Scientist: A tyrosine lies among leucines and a valine on the target's strands, with charged residues around them. The target is a C-type lysozyme inhibitor domain-containing protein from Pseudomonas, and the binder is a helical miniprotein of 74 residues.

Target sequence: MKGLLALVALAALGGCSSMSSPQQNDPWNRWVCDSNAEVHWRYIDSAQKEVDVRLNQSDQVFRLKAEPGAASGTLYSNNVLAFVNKGSEGLIYWDATNDLIGRGCKAR

Starting binder: DDDDDIREIIREIRRGVRRFLMTDDPEERRRIYHYLINVLEEVLRRPPANSREIRRVIERIIRFLFEVYESLNQ

This is the structural model for those sequences.
């Protein structure tokens, strides 16, 4: 039985309500797939309708939206990249071609 | 025509792939998986799979479904 550690998003900076530039101390979830691909992802809204995703060591950020009709928001896509979050694990793939980047992606 | 039919089949397949990925019910996942594989293999048997691009797309979707299904059934 594999343990799952939920990353808790905390208000890391108390009293800083007027900052004009969003600070990148928001927690990224770091997941590693069976292929050794690294998926860094986070929700960008409280309704969990969008996520940001970065792959491996890349600085490129993909913004993905919950697929229409997804009740829980388990599938996020932007026609280029797709990310599936199953809670304890996920998968990541190129959406246009169904090329699998990684499966079995888990918090590491 | 034949191109329109295949595009509609691919669209239906992509909708099914999304349901396959989103379901948490193992029996529903198994039913969708086998349905999708059967449809995709039927398309590959049609003379001719009308372009090399379409054939590659279908084969890639089959590999994707197999890899993900194995992963989800671990």
């Amino acid at each position: 039985m594999k343990g799952l550690l939920a990353l808790v998003a905390l208000a890391a900076l108390g009293g800083c309500s007027s900052m004009s530039s969003p600070q990148q101390n928001d927690p990224w979830n770091r997941w590693v797939c069976d292929s050794n691909a690294e998926v860094h992802w986070r929700y960008i809204d409280s309704a969990q309708k969008e996520v940001d995703v970065r792959l491996n060591q890349s600085d490129q950020v993909f913004r993905l939206k919950a697929e229409p009709g997804a009740a829980s928001g388990t599938l996020y896509s932007n026609n280029v990249l797709a990310f599936v979050n199953k809670g304890s694990e996920g998968l990541i793939y190129w959406d246009a071609t169904n090329d699998l980047i990684g499966r079995g992606c888990k918090a590491r | 025509d034949d191109d329109d039919d295949i595009r509609e089949i691919i669209r239906e397949i992509r909708r099914g792939v999304r349901r396959f990925l989103m379901t948490d019910d193992p029996e529903e996942r198994r039913r969708i998986y086998h349905y999708l594989i059967n449809v995709l293999e039927e398309v590959l048997r049609r003379p001719p799979a009308n372009s090399r691009e379409i054939r590659r797309v279908i084969e890639r979707i089959i590999r994707f479904l197999f890899e993900v299904y194995e992963s989800l059934n671990q």

Colleague: All the structures and binding effects we discuss are computed, and none is measured. That tyrosine is the target's Y93. The binder meets the site mainly through its first and third helices, with L21 and F64 both lying against Y93.

Scientist: The starting sequence is our working design, and each replacement is in the binder. What does M22L do?

Colleague: It ranks lower. M22, on the first helix, rests against the target's A70 and L75. With leucine there is no reliably predicted complex, so the cause is unclear and methionine stays.

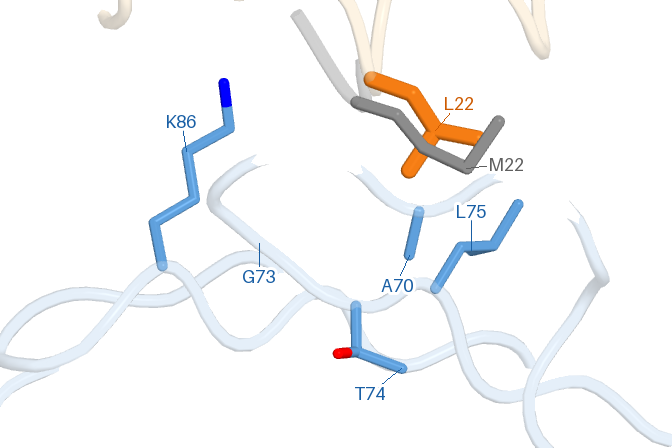
M22L near target A70 and L75, with the old side chain gray, the new one orange and target residues blue. Throughout, dashed lines are the polar contacts of just the one model drawn; only those that persist from model to model count as bonds in the text.

Scientist: What about F64L with L72I?

Colleague: Computed binding goes down sharply. F64, on the third helix, covers the target's Y93, N98 and L100, while L72 has no consistent contact. Losing the broad ring is a plausible cause, but the variant's placement is uncertain and two residues change together.

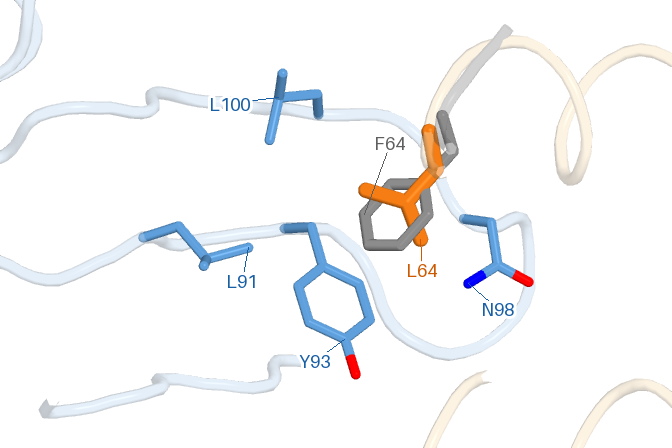
F64L laid onto the earlier pose, near target Y93, N98 and L100.

Scientist: And F64T with V68A?

Colleague: That is a much poorer predicted binder, with no dependable pose. V68 sits a helical turn from F64 and touches the target's L91. Both side chains shrink, which probably leaves the hydrophobic patch poorly covered.

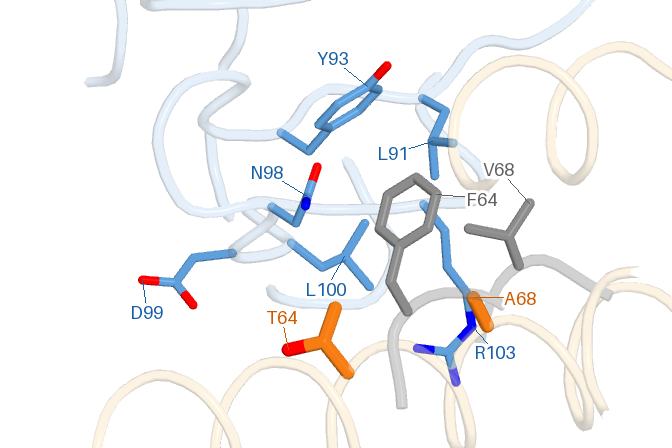
F64T and V68A near target L91, Y93, N98 and L100.

Scientist: How does T23I fare?

Colleague: The modelled interface improves, and I23 enters the working design. This residue, in the loop after the first helix, hydrogen-bonds to the target's K86 through its backbone both before and after. Neighbouring M22 gains contact with the target's E67, so the benefit may be indirect.

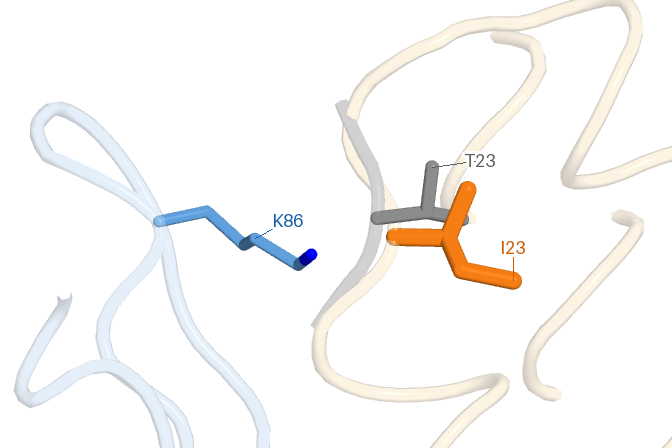
T23I beside target K86.

Scientist: Suppose we combine R18I and L21M.

Colleague: The pair is expected to reduce affinity greatly. On the first helix, R18 lies against the target's L75, while L21 touches V84 and Y93 and makes a backbone hydrogen bond to K86. The variant has no trustworthy pose. Losing a positive charge near acidic residues could matter, as could reshaping the leucine.

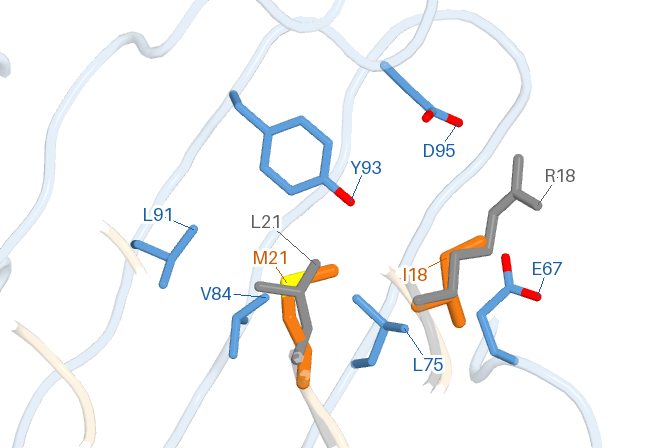
R18I and L21M near target E67, L75, V84 and Y93.

Scientist: What happens with F64M alone?

Colleague: It ranks far lower. Methionine still reaches the target's Y93 and N98 but misses L100. Elsewhere, the binder's M22 changes partners, I23 loses its bond to target K86, and R60 leaves target T97. A flexible hydrophobic chain apparently cannot stand in for the flat ring.

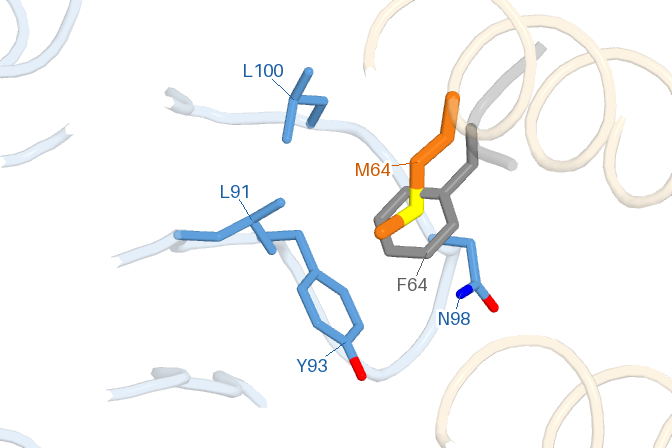
F64M near target Y93, N98 and L100.

Scientist: How about R29N with F64L?

Colleague: The modelled interface deteriorates severely. R29, on the second helix, is close to the target's K86, so asparagine should remove some repulsion between positive charges. But the F64 ring goes too, and no convincing pose emerges. Any benefit from R29N remains unknown.

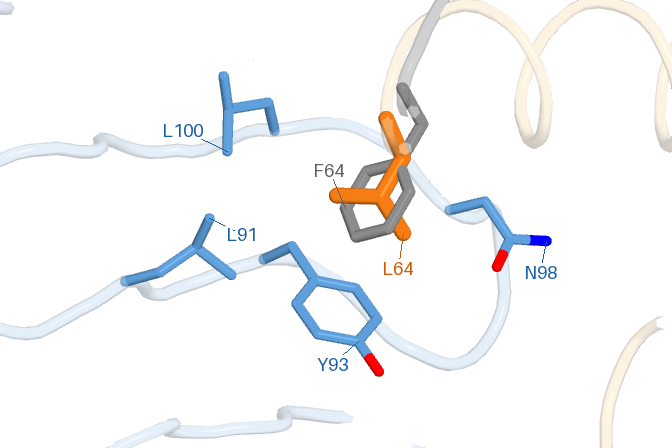
F64L near target L91, Y93, N98 and L100.

Scientist: And F64L paired with S71M?

Colleague: Computed binding drops a long way. Leucine keeps the target's Y93 and N98 but loses L100. Position 71, farther along the third helix, trades target R103 for V84, G90, L91 and a backbone bond to K86. The binder shifts, and its L21 loses Y93 and K86. The new contacts seem to come at the expense of the old arrangement, though either replacement could be responsible.

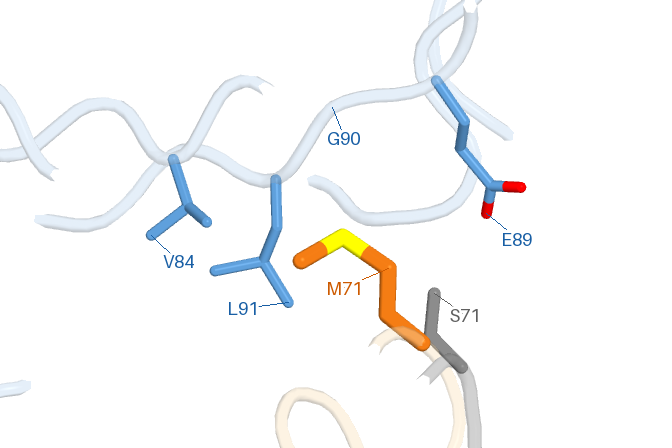
S71M near target V84, G90 and L91, with the old binder laid onto the new pose.

Scientist: What do L21W and L72Y give?

Colleague: A far poorer predicted binder. Tryptophan touches the target's L75, V84 and L91, but gives up Y93 and the backbone bond to K86. Position 72 lies against K86 with either side chain. The binder's I23 and D24 also lose their bonds to K86, and R14 loses its bond to target N98. The added bulk may disturb those polar pairings.

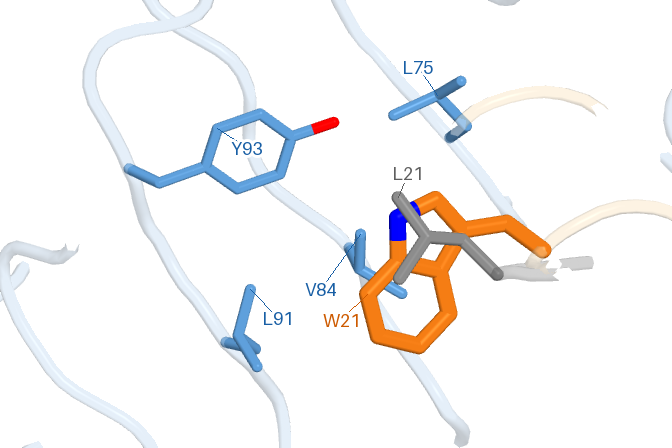
L21W near target L75, V84, L91 and Y93.

Scientist: What does a step with N38S and V43L show?

Colleague: The ranking is essentially unchanged. Both sit on the second helix and make no steady contact with the target, before or after. We keep the working design.

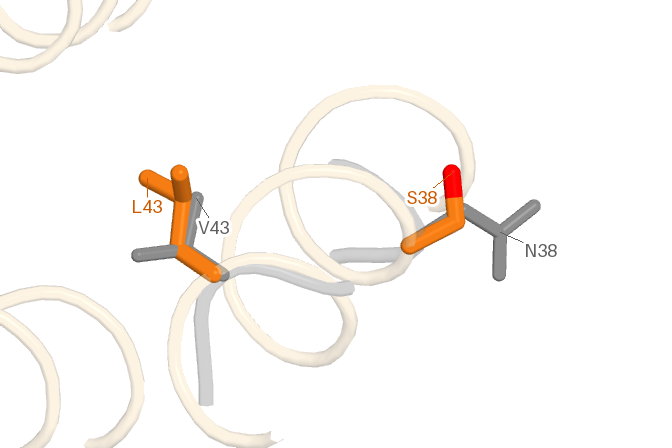
N38S and V43L, with no target residue close enough to draw.

Scientist: And F64S?

Colleague: It is expected to reduce affinity substantially, and its position on the target is unresolved. A small polar serine can hardly cover the target's Y93, N98 and L100. As a lone replacement, it points directly to the importance of F64.

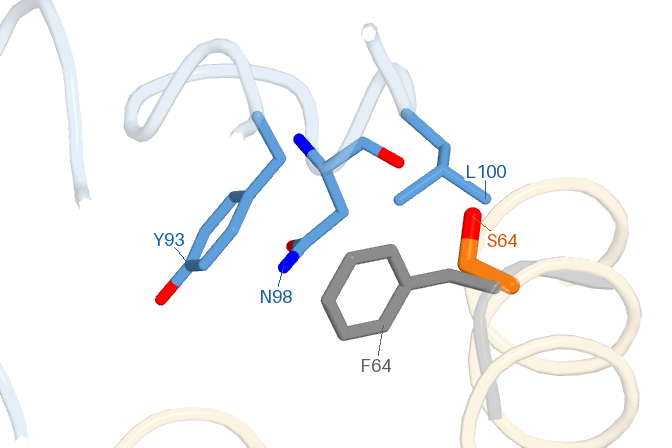
F64S laid onto the earlier pose, near target Y93, N98 and L100.

Scientist: What comes of R18K?

Colleague: Computed binding goes up, and K18 joins the working design. Arginine here contacts only the target's L75. Lysine keeps that, lies along target E67, forms salt bridges with E67 and D95, and hydrogen-bonds to S77, although the binder's M22 loses its E67 contact. The charge is the same, so lysine's compact tip probably fits better between the two acids.

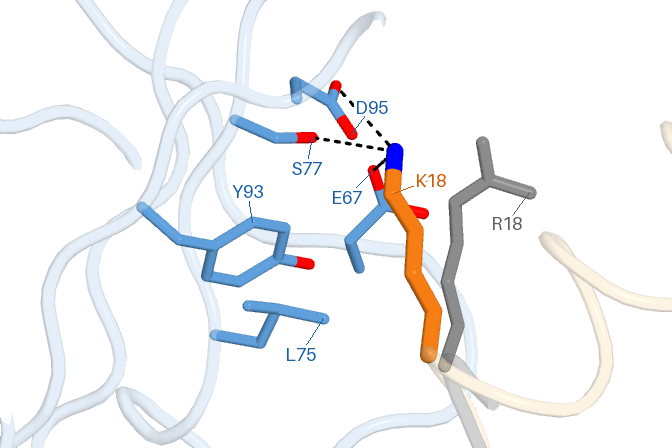
R18K near target E67, L75, S77 and D95.

Scientist: How do F64Y and V68A do together?

Colleague: They rank much lower, without a reliable pose. Tyrosine retains a ring but adds a hydroxyl that may be awkward to bury against the target's Y93, N98 and L100. Alanine shortens the side chain facing target L91. This pair cannot tell us whether tyrosine alone is tolerated.

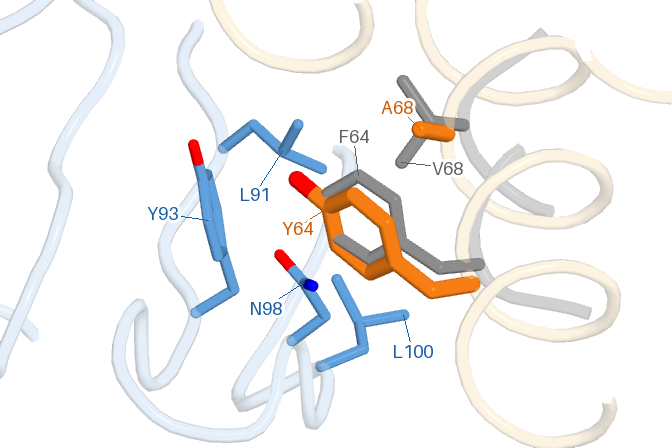
F64Y and V68A near target L91, Y93, N98 and L100.

Scientist: What about K18S with F64I?

Colleague: The modelled interface deteriorates heavily, and the binder's placement is uncertain. Serine cannot form lysine's salt bridges to the target's E67 and D95, and branched isoleucine lacks the flat face that F64 presents to the target. Both losses may contribute.

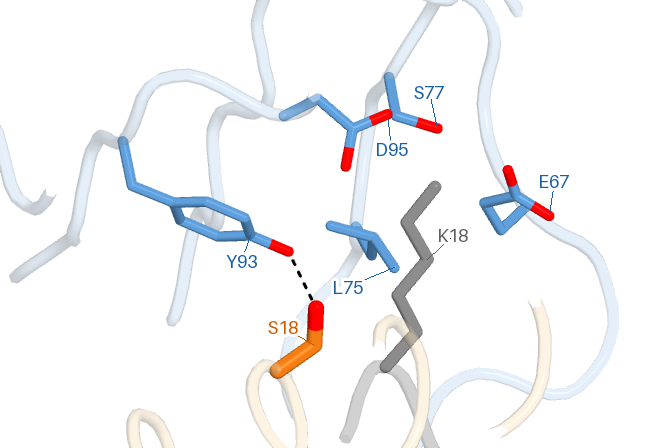
K18S near target E67, L75, S77 and D95.

Scientist: And V17I with S71Y?

Colleague: That is a better predicted binder, so both are carried forward. Position 17, on the first helix, only grazes the target's N98 either way. Serine at 71 touches just target R103, whereas tyrosine also lies against L91 and G104 and hydrogen-bonds to E89. The binder's I23 loses its bond to K86. A ring with a polar tip suits this mixed surface and is the likelier source of the gain, though neither replacement is tested alone.

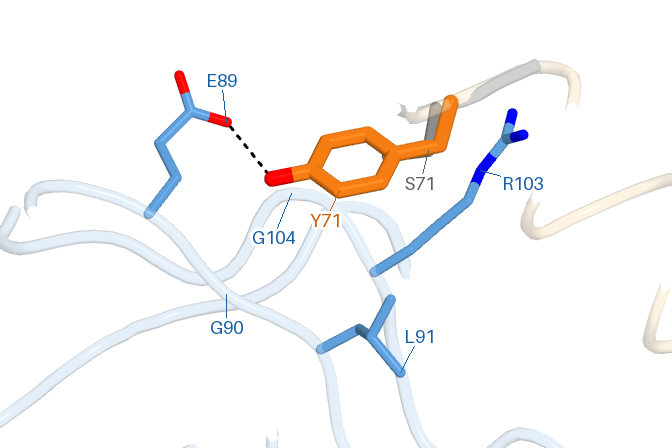
S71Y near target E89, L91, R103 and G104.

Scientist: What does K18R do in this setting?

Colleague: It is expected to reduce affinity, so lysine stays. Arginine keeps the target's L75 and the D95 salt bridge but loses target E67. Target L91 also exchanges the binder's V68 for L21. This agrees with the earlier comparison and suggests that shape matters as well as charge.

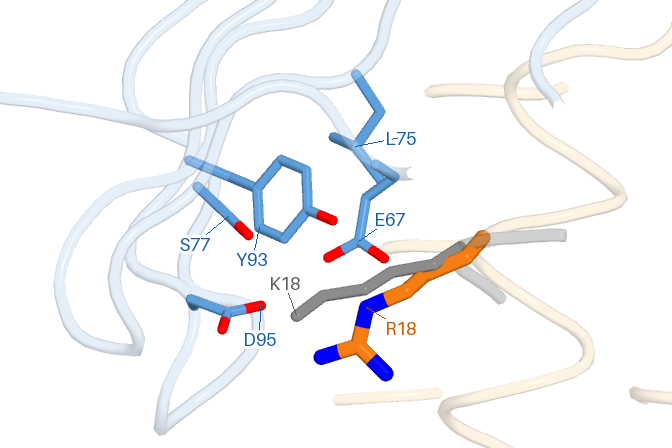
K18R near target E67, L75 and D95.

Scientist: And M22L on the current working design?

Colleague: Computed binding holds about level. Methionine touches the target's G69 and L75, and leucine touches A70 and L75, preserving the hydrophobic contact. M22 remains. The same replacement ranks lower in the starting design, so its effect seems to depend on the surrounding sequence.

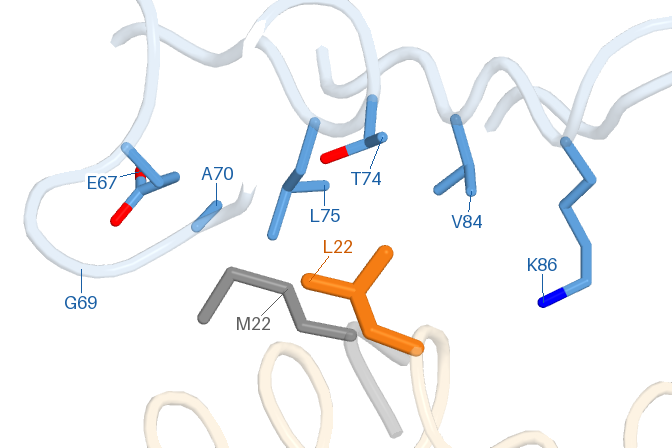
M22L near target G69, A70 and L75.

Scientist: How does N38G turn out?

Colleague: It ranks about the same and is not adopted. Glycine can destabilize a helix, but no cost shows here, and neither residue makes a lasting contact with the target.

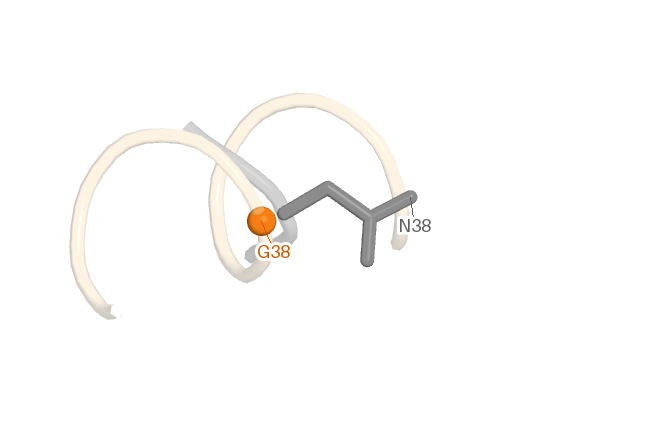
N38G, with no target residue close enough to draw.

Scientist: What about K18H?

Colleague: Expected affinity is little changed, and K18 stays. Histidine gives up both salt bridges but lies against the target's L75 and D95 and hydrogen-bonds to D95. The binder's L21 gains target L75 and M22 gains target E67, while V68 loses L91. The new contacts may compensate, so the salt bridges do not appear indispensable.

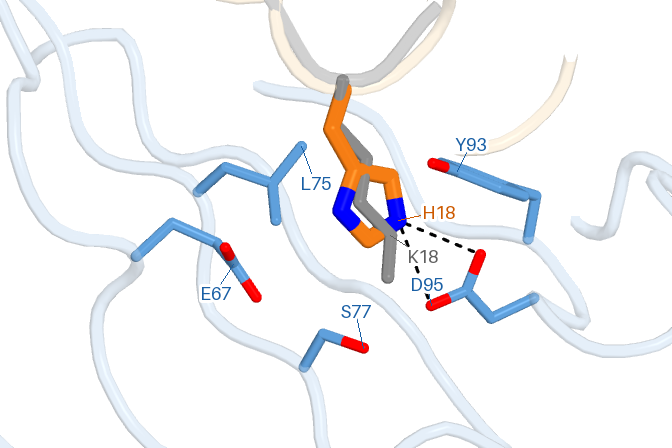
K18H near target E67, L75 and D95.

Scientist: Which design comes out best overall?

Colleague: The one carrying V17I, R18K, T23I and S71Y. It ranks far higher than the start, and its interface is predicted with confidence.

Final binder: DDDDDIREIIREIRRGIKRFLMIDDPEERRRIYHYLINVLEEVLRRPPANSREIRRVIERIIRFLFEVYEYLNQ

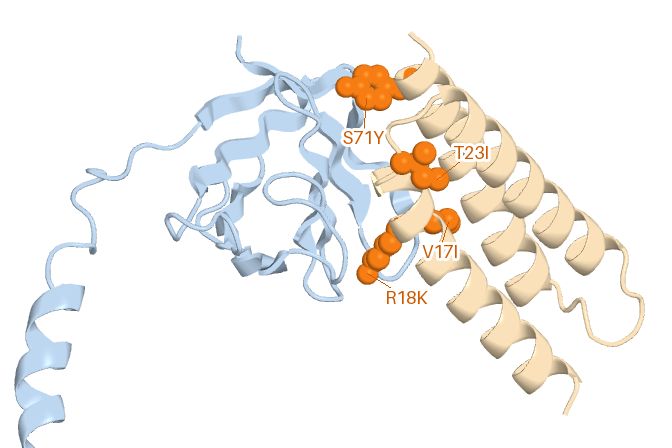
The final complex, with the target pale blue, the binder pale orange and the side chains that differ from the start as orange spheres.

Scientist: So what does this target want from a binder?

Colleague: The predictions favor a hydrophobic centre: binder F64 over the target's Y93, N98 and L100, L21 against V84 and Y93, and V68 against L91. The evidence is strongest for phenylalanine at 64, since L21 and V68 change only alongside other residues. Methionine, or leucine in the later design, serves at 22 against target L75.

Around that centre, they favor side chains that combine packing with polar bonds. Lysine at 18 reaches the target's E67 and D95, with histidine comparable and arginine poorer. Tyrosine at 71, gained together with I17, spans target L91, R103 and E89. Isoleucine is preferred to threonine at loop position 23, for reasons the contacts leave unclear. The final model also pairs binder D24, R60 and E70 with target K86, D99 and R103, respectively, though these are untested.

The predictions argue against giving up the phenylalanine, and against adding bulk at 21 and 72 together. They show little to gain from the replacements tried at 38 and 43, away from the interface.